User: A tryptophan sits in a loop of this site, with phenylalanines and tyrosines also lining the surface. The protein is bacterial ribosomal protein S18-alanine N-acetyltransferase, and the design is a 65-residue minibinder.

Target: MPSDNLAFAELTADHLHDVLHIERDSFADPWSLSAFRNFIVLYRTSWVALLDKKVAGYLVTQWVLDEVHILNLATDKSMRRNGVASFLLDFLFERAVRQRMADVYLEVRESNESAKALYRRYGFAELGIRKSYYHDGENALVMHRRVRKTERPEEAEGE

Starting binder: MKMTPEEKEVVEEVVDEDVEKYKDRGNIEEQAEIIKEALRDPEITLSEILKLLVKFGFGVPESPR

This is the structural model for those sequences.
């Protein structure tokens, strides 16, 4: 269960200093400032999780037709075990349902077992491999989940 | 809704960056020109431009995970 102290906010320019710090601390090949600015300005489908008003993690997505693409998801190492990634994913799926999106896609390094385990818990399944996707030659595992996993009786009746 | 000057600036930056980075096939420069020509229309909407960016695959970095 995510921590009760977590709050959700749209990722804006005010968050970028903290977001870049987490990004650079988390990844060997971090995104640039301009990459984040692109998604803040053009798509506006990116969010931060705040723990006690401090940026604890972020989620960058791109929504295209009825597809949601998770492009970046990271959490502050010092705030692990507060359910930050789960909190962000729960909100993404709630939003995707409300916006009538159909499918969610992402790529992860084939070697990233913890990310794969997280996404499997959220109902993502392996869809395929993109060979030599990363600069260092590593393959990406493409994972996919439908936005609505199984039609429930209440949902089937068409609210 | 018309695009803002900031939105147009970001789109041009994205397109130019990708053309420089992926100059190995013949059609990326043609695709970039299609987007730039669309941006010259004062009535162009962000939705219309985003469809072109997605169709041609501009502006999506590798997942860092």
């Amino acid at each position: 269960m995510p921590s009760d102290n977590l709050a959700f906010a749209e990722l804006t320019a005010d968050h970028l200093h903290d977001v870049l710090h987490i990004e650079r601390d988390s990844f060997a090949d971090p995104w640039s400032l301009s990459a984040f600015r692109n998604f803040i300005v053009l798509y506006r489908t990116s969010w931060v999780a705040l723990l006690d008003k401090k940026v604890a993690g972020y989620l960058v997505t791109q929504w295209v037709l009825d597809e949601v693409h998770i492009l970046n998801l990271a959490t502050d190492k010092s705030m692990r075990r507060n359910g930050v990634a789960s909190f962000l994913l729960d909100f993404l799926f709630e939003r995707a349902v409300r916006q009538r999106m159909a499918d969610v896609y992402l790529e992860v390094r084939e070697s990233n077992e913890s990310a794969k385990a997280l996404y499997r818990r959220y109902g993502f399944a392996e869809l395929g491999i993109r060979k030599s996707y990363y600069h260092d030659g590593e393959n990406a595992l493409v994972m996919h989940r439908r936005v609505r996993k199984t039609e429930r009786p209440e949902e089937a009746e068409g609210e | 809704m018309k695009m803002t000057p900031e939105e147009k600036e970001v789109v041009e930056e994205v397109v130019d960056e990708d053309v420089e980075k992926y100059k190995d096939r013949g059609n990326i420069e043609e695709q970039a020109e299609i987007i730039k020509e669309a941006l010259r229309d004062p009535e162009i909407t962000l939705s219309e431009i985003l469809k072109l960016l997605v169709k041609f695959g501009f502006g999506v970095p590798e997942s860092p995970r």

How should I read the variants?

Advisor: Every structure and outcome here is computed, with no affinity measured. Each variant is compared with the parent, the best design so far. Edited residues belong to the binder, and the residues they touch belong to the target.

User: Take p.Val10Gly/p.Arg65Leu. Val10, in helix 1, touches Asn38, Val41 and Leu42. Arg65, ending the tail, meets Phe27 and Ala115 and hydrogen-bonds with Leu73, Arg109 and Asn112.

Advisor: A large predicted loss, with no reliable pose. Glycine removes packing and favors helices poorly, while leucine lacks arginine's polar tip; either could matter.

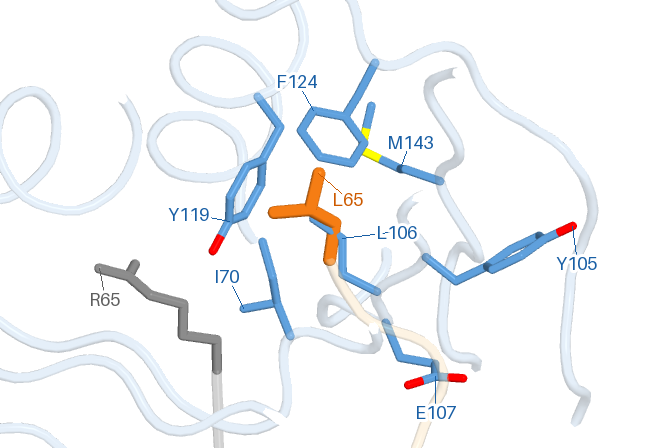
p.Arg65Leu overlaid on the parent's pose near target Glu107 and Tyr119, with old side chains gray, new ones orange and target residues blue. Dashes in these pictures mark polar contacts in a single prediction; the text counts only contacts that most of the models share.

User: What about p.Glu6Met/p.Glu7Arg? Glu6 forms a salt bridge with Arg37 and touches Val41; Glu7 rests on Leu42.

Advisor: This is predicted to be very harmful, and the binder cannot be placed confidently. Swapping two acids for a neutral residue and a base may be unfavorable near the target's Arg37.

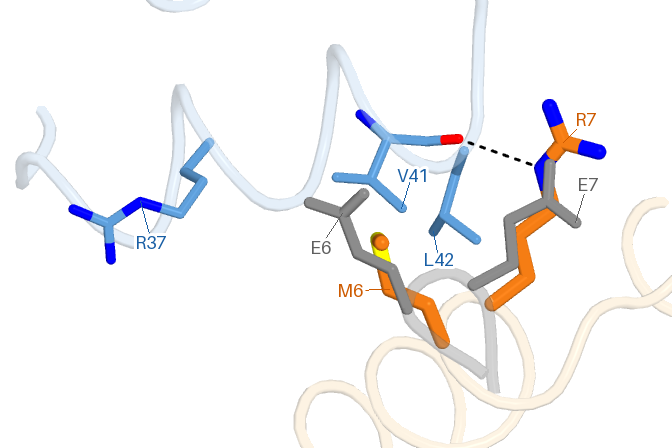
p.Glu6Met/p.Glu7Arg with target Arg37, Val41 and Leu42.

User: And p.Glu6Tyr/p.Glu62Lys? Glu6 has that salt bridge. Glu62, in the tail, contacts Trp31, Tyr133, Tyr134 and His135, close to Asp29.

Advisor: A predicted gain, and the new parent. Tyr6 keeps Val41 without the bridge. Lys62 retains a backbone hydrogen bond to Trp31, lies against Tyr133 and bonds to its backbone. Relieving repulsion from the target's Asp29 plausibly helps, though neither edit is isolated.

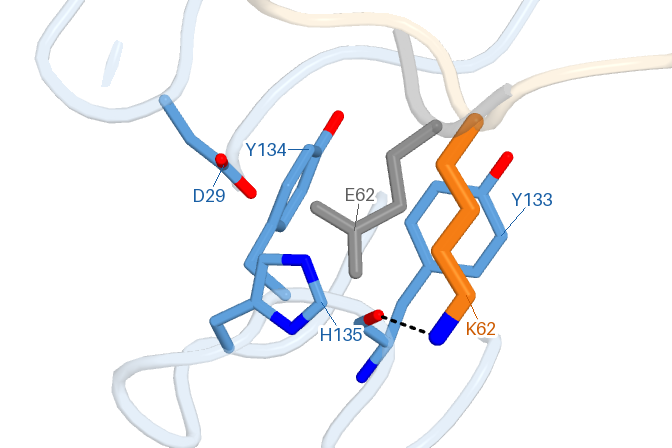
p.Glu62Lys with target Asp29, Tyr133, Tyr134 and His135.

User: How does p.Val54Trp/p.Arg65Phe fare? Val54, in helix 3, touches Val64. Arg65 now contacts Phe27 and Leu73.

Advisor: The pair is predicted to be helpful and carries forward. Trp54 covers Val64 and Leu65. Phe65 nestles among Phe27, Asn72, Leu73, Val108 and Tyr119, with a backbone hydrogen bond to Arg109. Both rings probably bury more nonpolar surface.

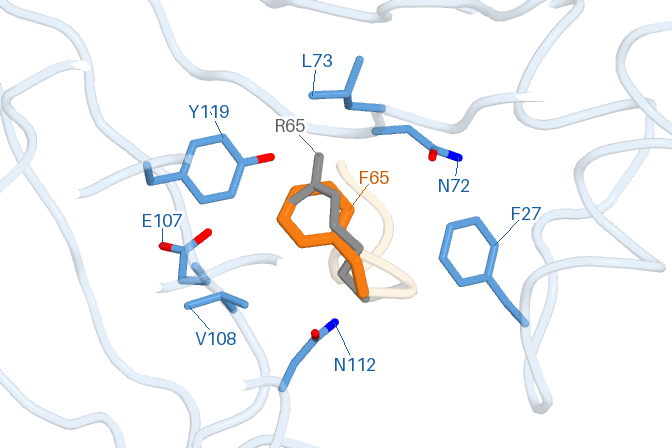
p.Arg65Phe with target Phe27, Leu73, Val108 and Tyr119.

User: Consider p.Val14Ala/p.Leu50Met. Val14, in helix 1, touches Asn38; Leu50, in helix 3, touches Leu42 and Tyr43.

Advisor: The predicted loss is large. Both replacements keep those partners, although the binder's Val10 loses Leu42 and a few contacts appear elsewhere. The contacts hardly explain so steep a drop.

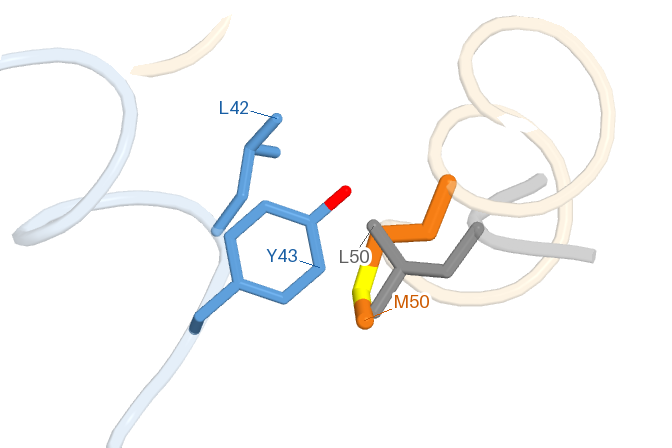
p.Leu50Met with target Leu42 and Tyr43.

User: What of p.Ser63Asn/p.Pro64Leu? Ser63 hydrogen-bonds to Tyr134 and the Glu107 backbone. Pro64 lies against Phe27, Trp31 and Asn72.

Advisor: It is predicted to be severely harmful, leaving no dependable pose. Larger side chains may crowd the site, and removing proline may loosen the tail.

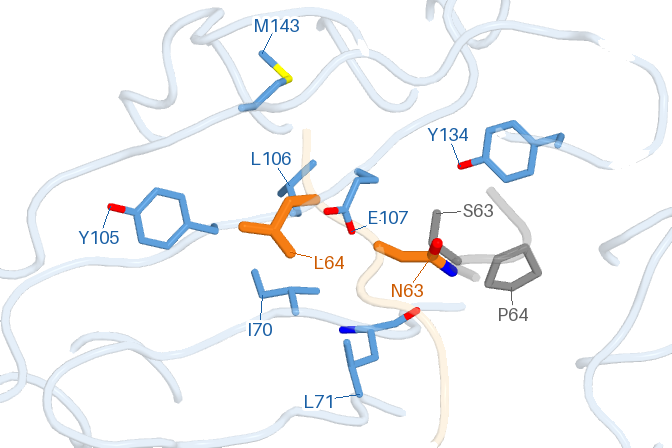
p.Ser63Asn/p.Pro64Leu overlaid on the parent's pose near target Leu71, Glu107 and Tyr134.

User: And p.Glu7Thr/p.Leu50Met/p.Ser63Ala? Glu7 grazes Val41 and Leu42, Leu50 rests on Leu42 and Tyr43, and Ser63 makes its hydrogen bonds.

Advisor: Together they bring a large predicted loss. Thr7 only brushes Leu42, Met50 keeps just Tyr43, and Ala63 loses both bonds. The binder's Val11 also leaves Leu42, so helices and tail may both hold less well.

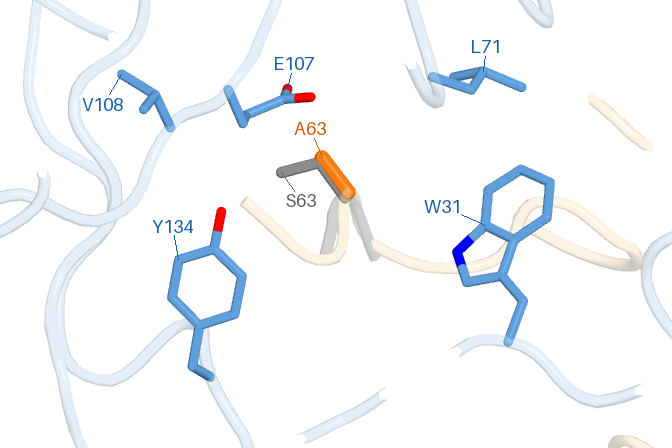
p.Ser63Ala with target Leu71, Glu107 and Tyr134.

User: What happens with p.Val14Ile/p.Ser47Glu/p.Lys51Ile? Val14 touches Asn38, while Ser47 and Lys51, in helix 3, have no stable partner.

Advisor: This variant is a predicted gain and becomes the parent. Ile14 stays on Asn38, Glu47 still makes no lasting contact, and Ile51 reaches Leu65. Extra nonpolar packing there is a plausible reason, but the three edits share the result.

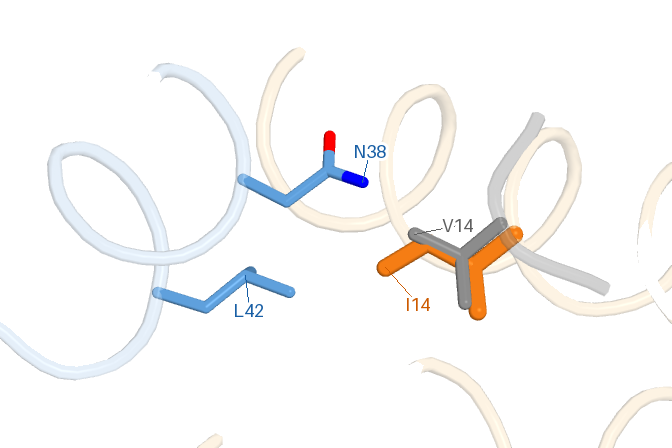
p.Val14Ile with target Asn38 and Leu42.

User: How about p.Val10Pro/p.Lys62Glu? Val10 sits against Arg37, Asn38, Val41 and Leu42; Lys62 contacts Trp31, Tyr133 and Tyr134.

Advisor: A large predicted loss, without a credible pose. Proline likely disrupts helix 1. Glutamate may restore repulsion from the target's Asp29, but the starting binder docks with it, making proline the stronger suspect.

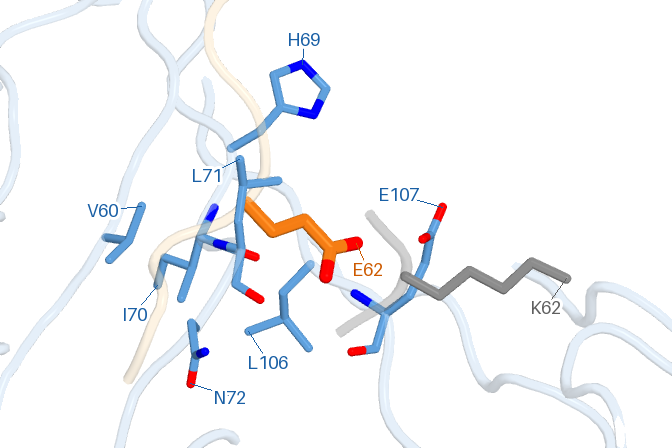
p.Lys62Glu overlaid on the parent's pose near target Leu71, Asn72 and Glu107.

User: Take p.Ile14Tyr/p.Pro64Asp/p.Phe65Ile. Ile14 touches Asn38, Pro64 meets Phe27, Trp31 and Asn72, and Phe65 occupies the pocket by Tyr119.

Advisor: These are predicted to be very harmful, and the pose shifts. Tyr14 spreads over Ser34, Ala35, Asn38 and Phe39, Asp64 forms a salt bridge with Arg80, and Ile65 meets Leu73, Ala85, Ala115 and Leu118. The binder's Trp54 loses both partners. The new contacts apparently cannot replace the old fit.

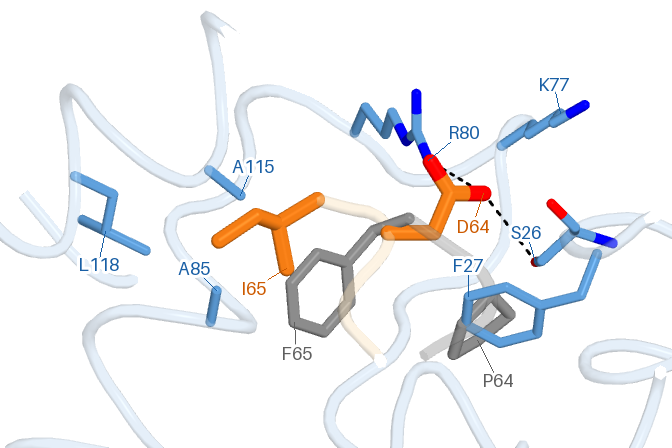
p.Pro64Asp/p.Phe65Ile with target Phe27, Arg80 and Leu118, the parent overlaid on the variant's pose.

User: And p.Tyr6Phe/p.Val11Ala/p.Ser63Ala? Tyr6 touches Val41, Val11 touches Leu42, and Ser63 bonds with Glu107 and Tyr134.

Advisor: The result is a predicted loss. Phe6 keeps Val41, but Ala11 scarcely reaches Leu42, and Ala63 has only a backbone bond to Tyr134. Thinner packing and the missing serine hydroxyl could both contribute.

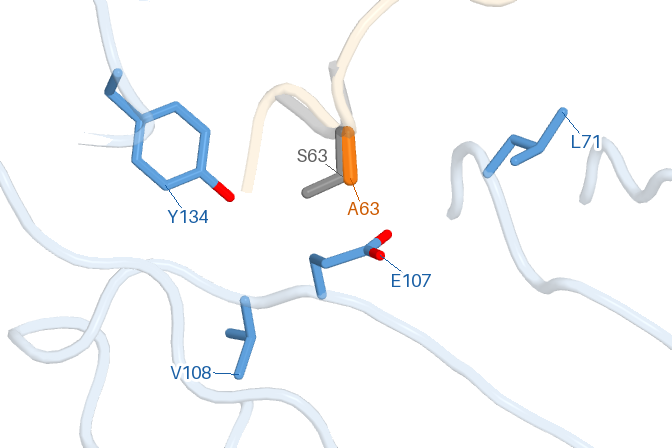
p.Ser63Ala with target Glu107, Val108 and Tyr134.

User: What about p.Leu46Val/p.Gly59Asn/p.Ser63Asn? Leu46, in helix 3, rests on Leu42, Gly59 in the tail skims Phe39, and Ser63 bonds as before.

Advisor: The predicted loss is steep. Asn59 gains Asn38 and presses on Phe39, but Val46 nearly leaves Leu42. Asn63 keeps the Glu107 bond, touches Leu71 and loses Tyr134, while the binder's Val60 comes off Leu71. Added bulk may displace the tail.

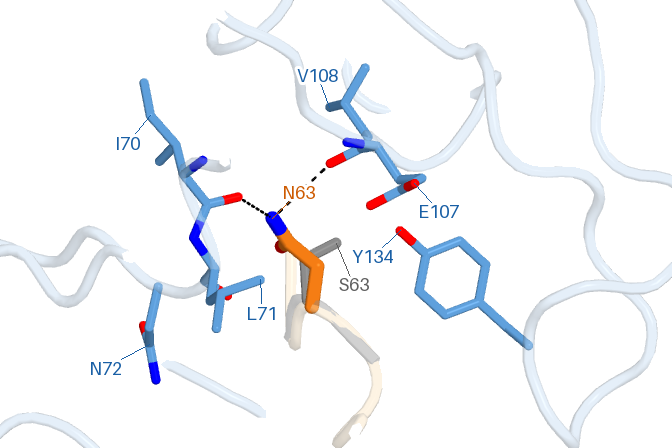
p.Ser63Asn with target Leu71, Glu107 and Tyr134.

User: Consider p.Leu53Tyr/p.Lys62Leu. Leu53, in helix 3, lightly touches Leu42 and Tyr43; Lys62 bonds to Trp31 and the Tyr133 backbone.

Advisor: This is predicted to be highly harmful, and no pose is trustworthy. Tyrosine may not fit, and leucine cannot make side-chain hydrogen bonds, but neither cause is established.

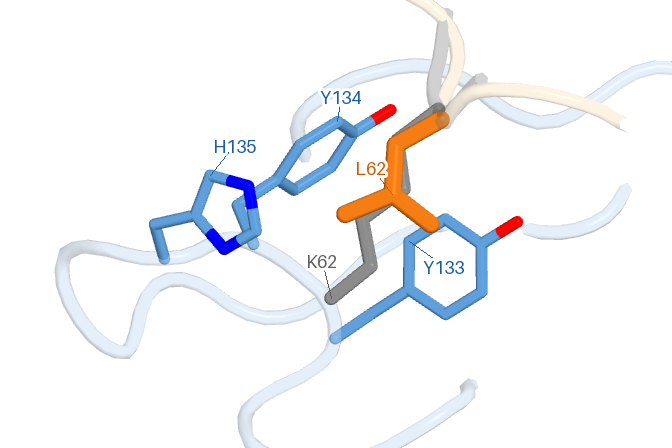
p.Lys62Leu with target Tyr133, Tyr134 and His135.

User: And p.Trp54Val/p.Pro64Leu? Trp54 covers Val64 and Leu65, and Pro64 lies by Phe27, Trp31 and Asn72.

Advisor: A large predicted loss, in a different pose. Val54 now meets Leu42 and Tyr43, and Leu64 merely grazes His135. Earlier parents dock with Val54, so losing proline more likely explains the move.

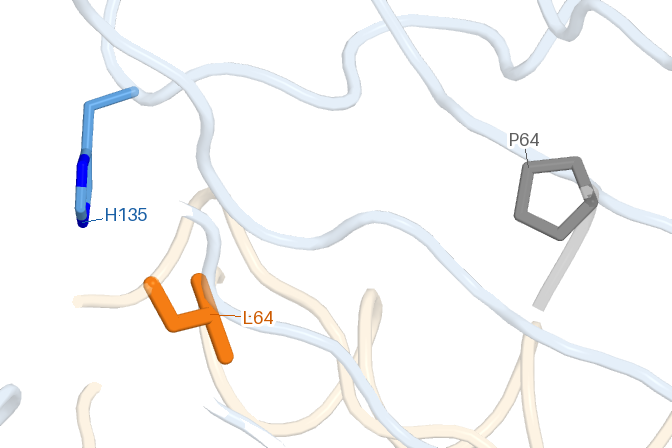
p.Pro64Leu with target His135, the parent overlaid on the variant's pose.

User: How does p.Leu50Met/p.Val60Ala do? Leu50 touches Leu42 and Tyr43, and Val60, in the tail, touches Leu71.

Advisor: It is predicted to be harmful. Met50 retains only Tyr43, and Ala60 has no consistent partner, suggesting weaker nonpolar packing at both places.

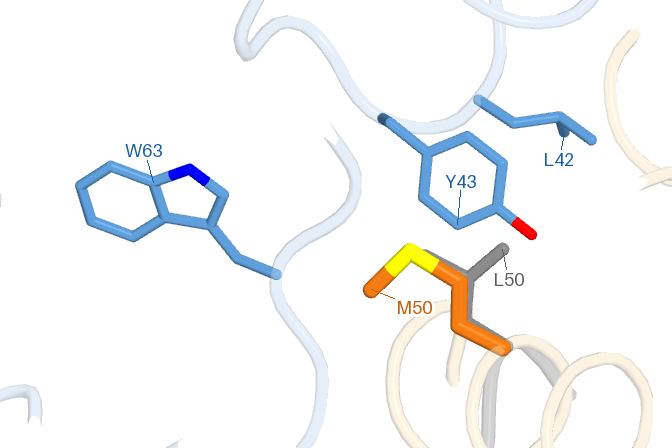
p.Leu50Met with target Leu42, Tyr43 and Trp63.

User: What of p.Tyr6Phe/p.Glu7Asp? Tyr6 rests on Val41 and Glu7 on Leu42.

Advisor: These conservative edits give a predicted loss. Phe6 keeps Val41, while the shorter Asp7 just brushes Val41 and Leu42. The binder's Val10 loses Arg37 and Asn38, and its Leu46 loses Leu42, so the helices may sit less snugly.

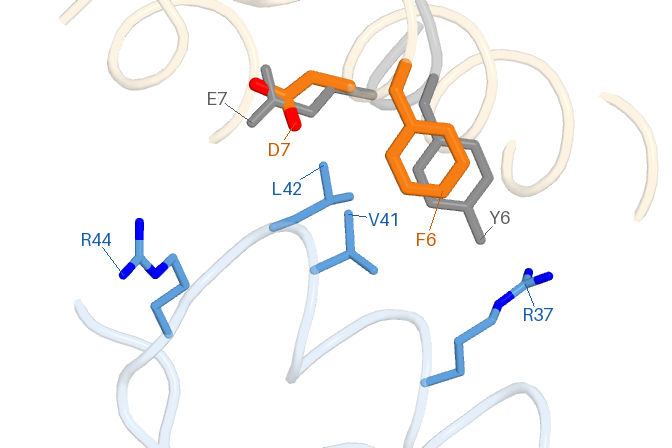
p.Tyr6Phe/p.Glu7Asp with target Arg37, Val41 and Leu42.

User: And p.Val10Glu/p.Pro64Leu? Val10 contacts Arg37, Asn38, Val41 and Leu42; Pro64 contacts Phe27, Trp31 and Asn72.

Advisor: The pair is predicted to be very harmful, with no convincing placement. Glutamate would put charge against nonpolar side chains, and leucine again removes the tail's rigid ring; either might suffice.

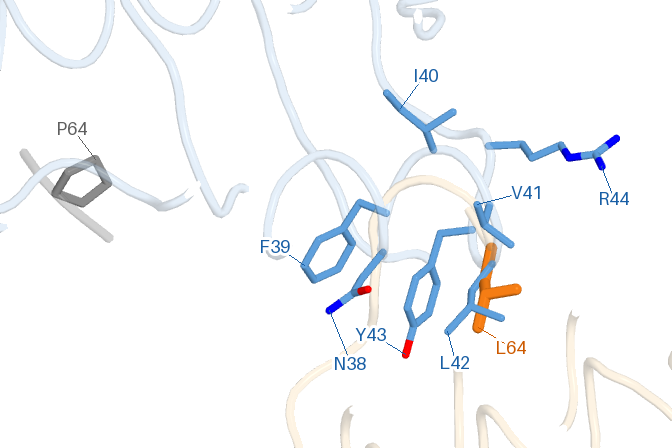
p.Pro64Leu overlaid on the parent's pose, with target Asn38, Val41 and Leu42.

User: Which design is best overall, and what does this target want?

Advisor: The best carries p.Glu6Tyr/p.Val14Ile/p.Ser47Glu/p.Lys51Ile/p.Val54Trp/p.Glu62Lys/p.Arg65Phe, a large predicted gain over the start, with a confidently modelled interface.

Final binder: MKMTPYEKEVVEEIVDEDVEKYKDRGNIEEQAEIIKEALRDPEITLEEILILLWKFGFGVPKSPF

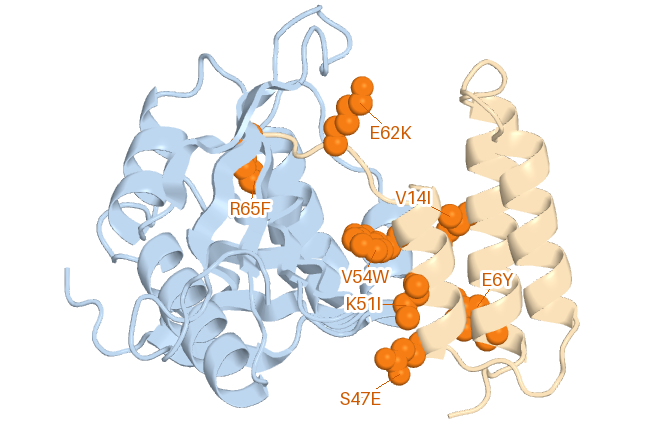
The final complex, with the target pale blue, the binder pale orange and side chains differing from the start as orange spheres.

The predictions favor nonpolar packing around the target's Leu42, supplied by the binder's Val10, Val11, Leu46 and Leu50. Tyr6, full-length Glu7 and Ile14 flank that patch, and Glu13 forms a salt bridge with the target's Arg37. The binder's Ile51 and Trp54 add hydrophobic bulk over the strand edge at target Val64 and Leu65.

In the binder's tail, they favor Val60 against Leu71, Pro61 and Pro64 against Trp31, lysine at 62 beside Tyr133, a small hydroxyl at 63 for Glu107 and Tyr134, and an aromatic ring at 65 among Phe27, Leu73, Val108 and Tyr119.

They disfavor glycine, proline or glutamate at binder position 10, methionine at 50, trimming side chains around the target's Leu42, and replacing the binder's Ser63 or Pro64. Because every variant combines edits, each single-position preference remains an inference.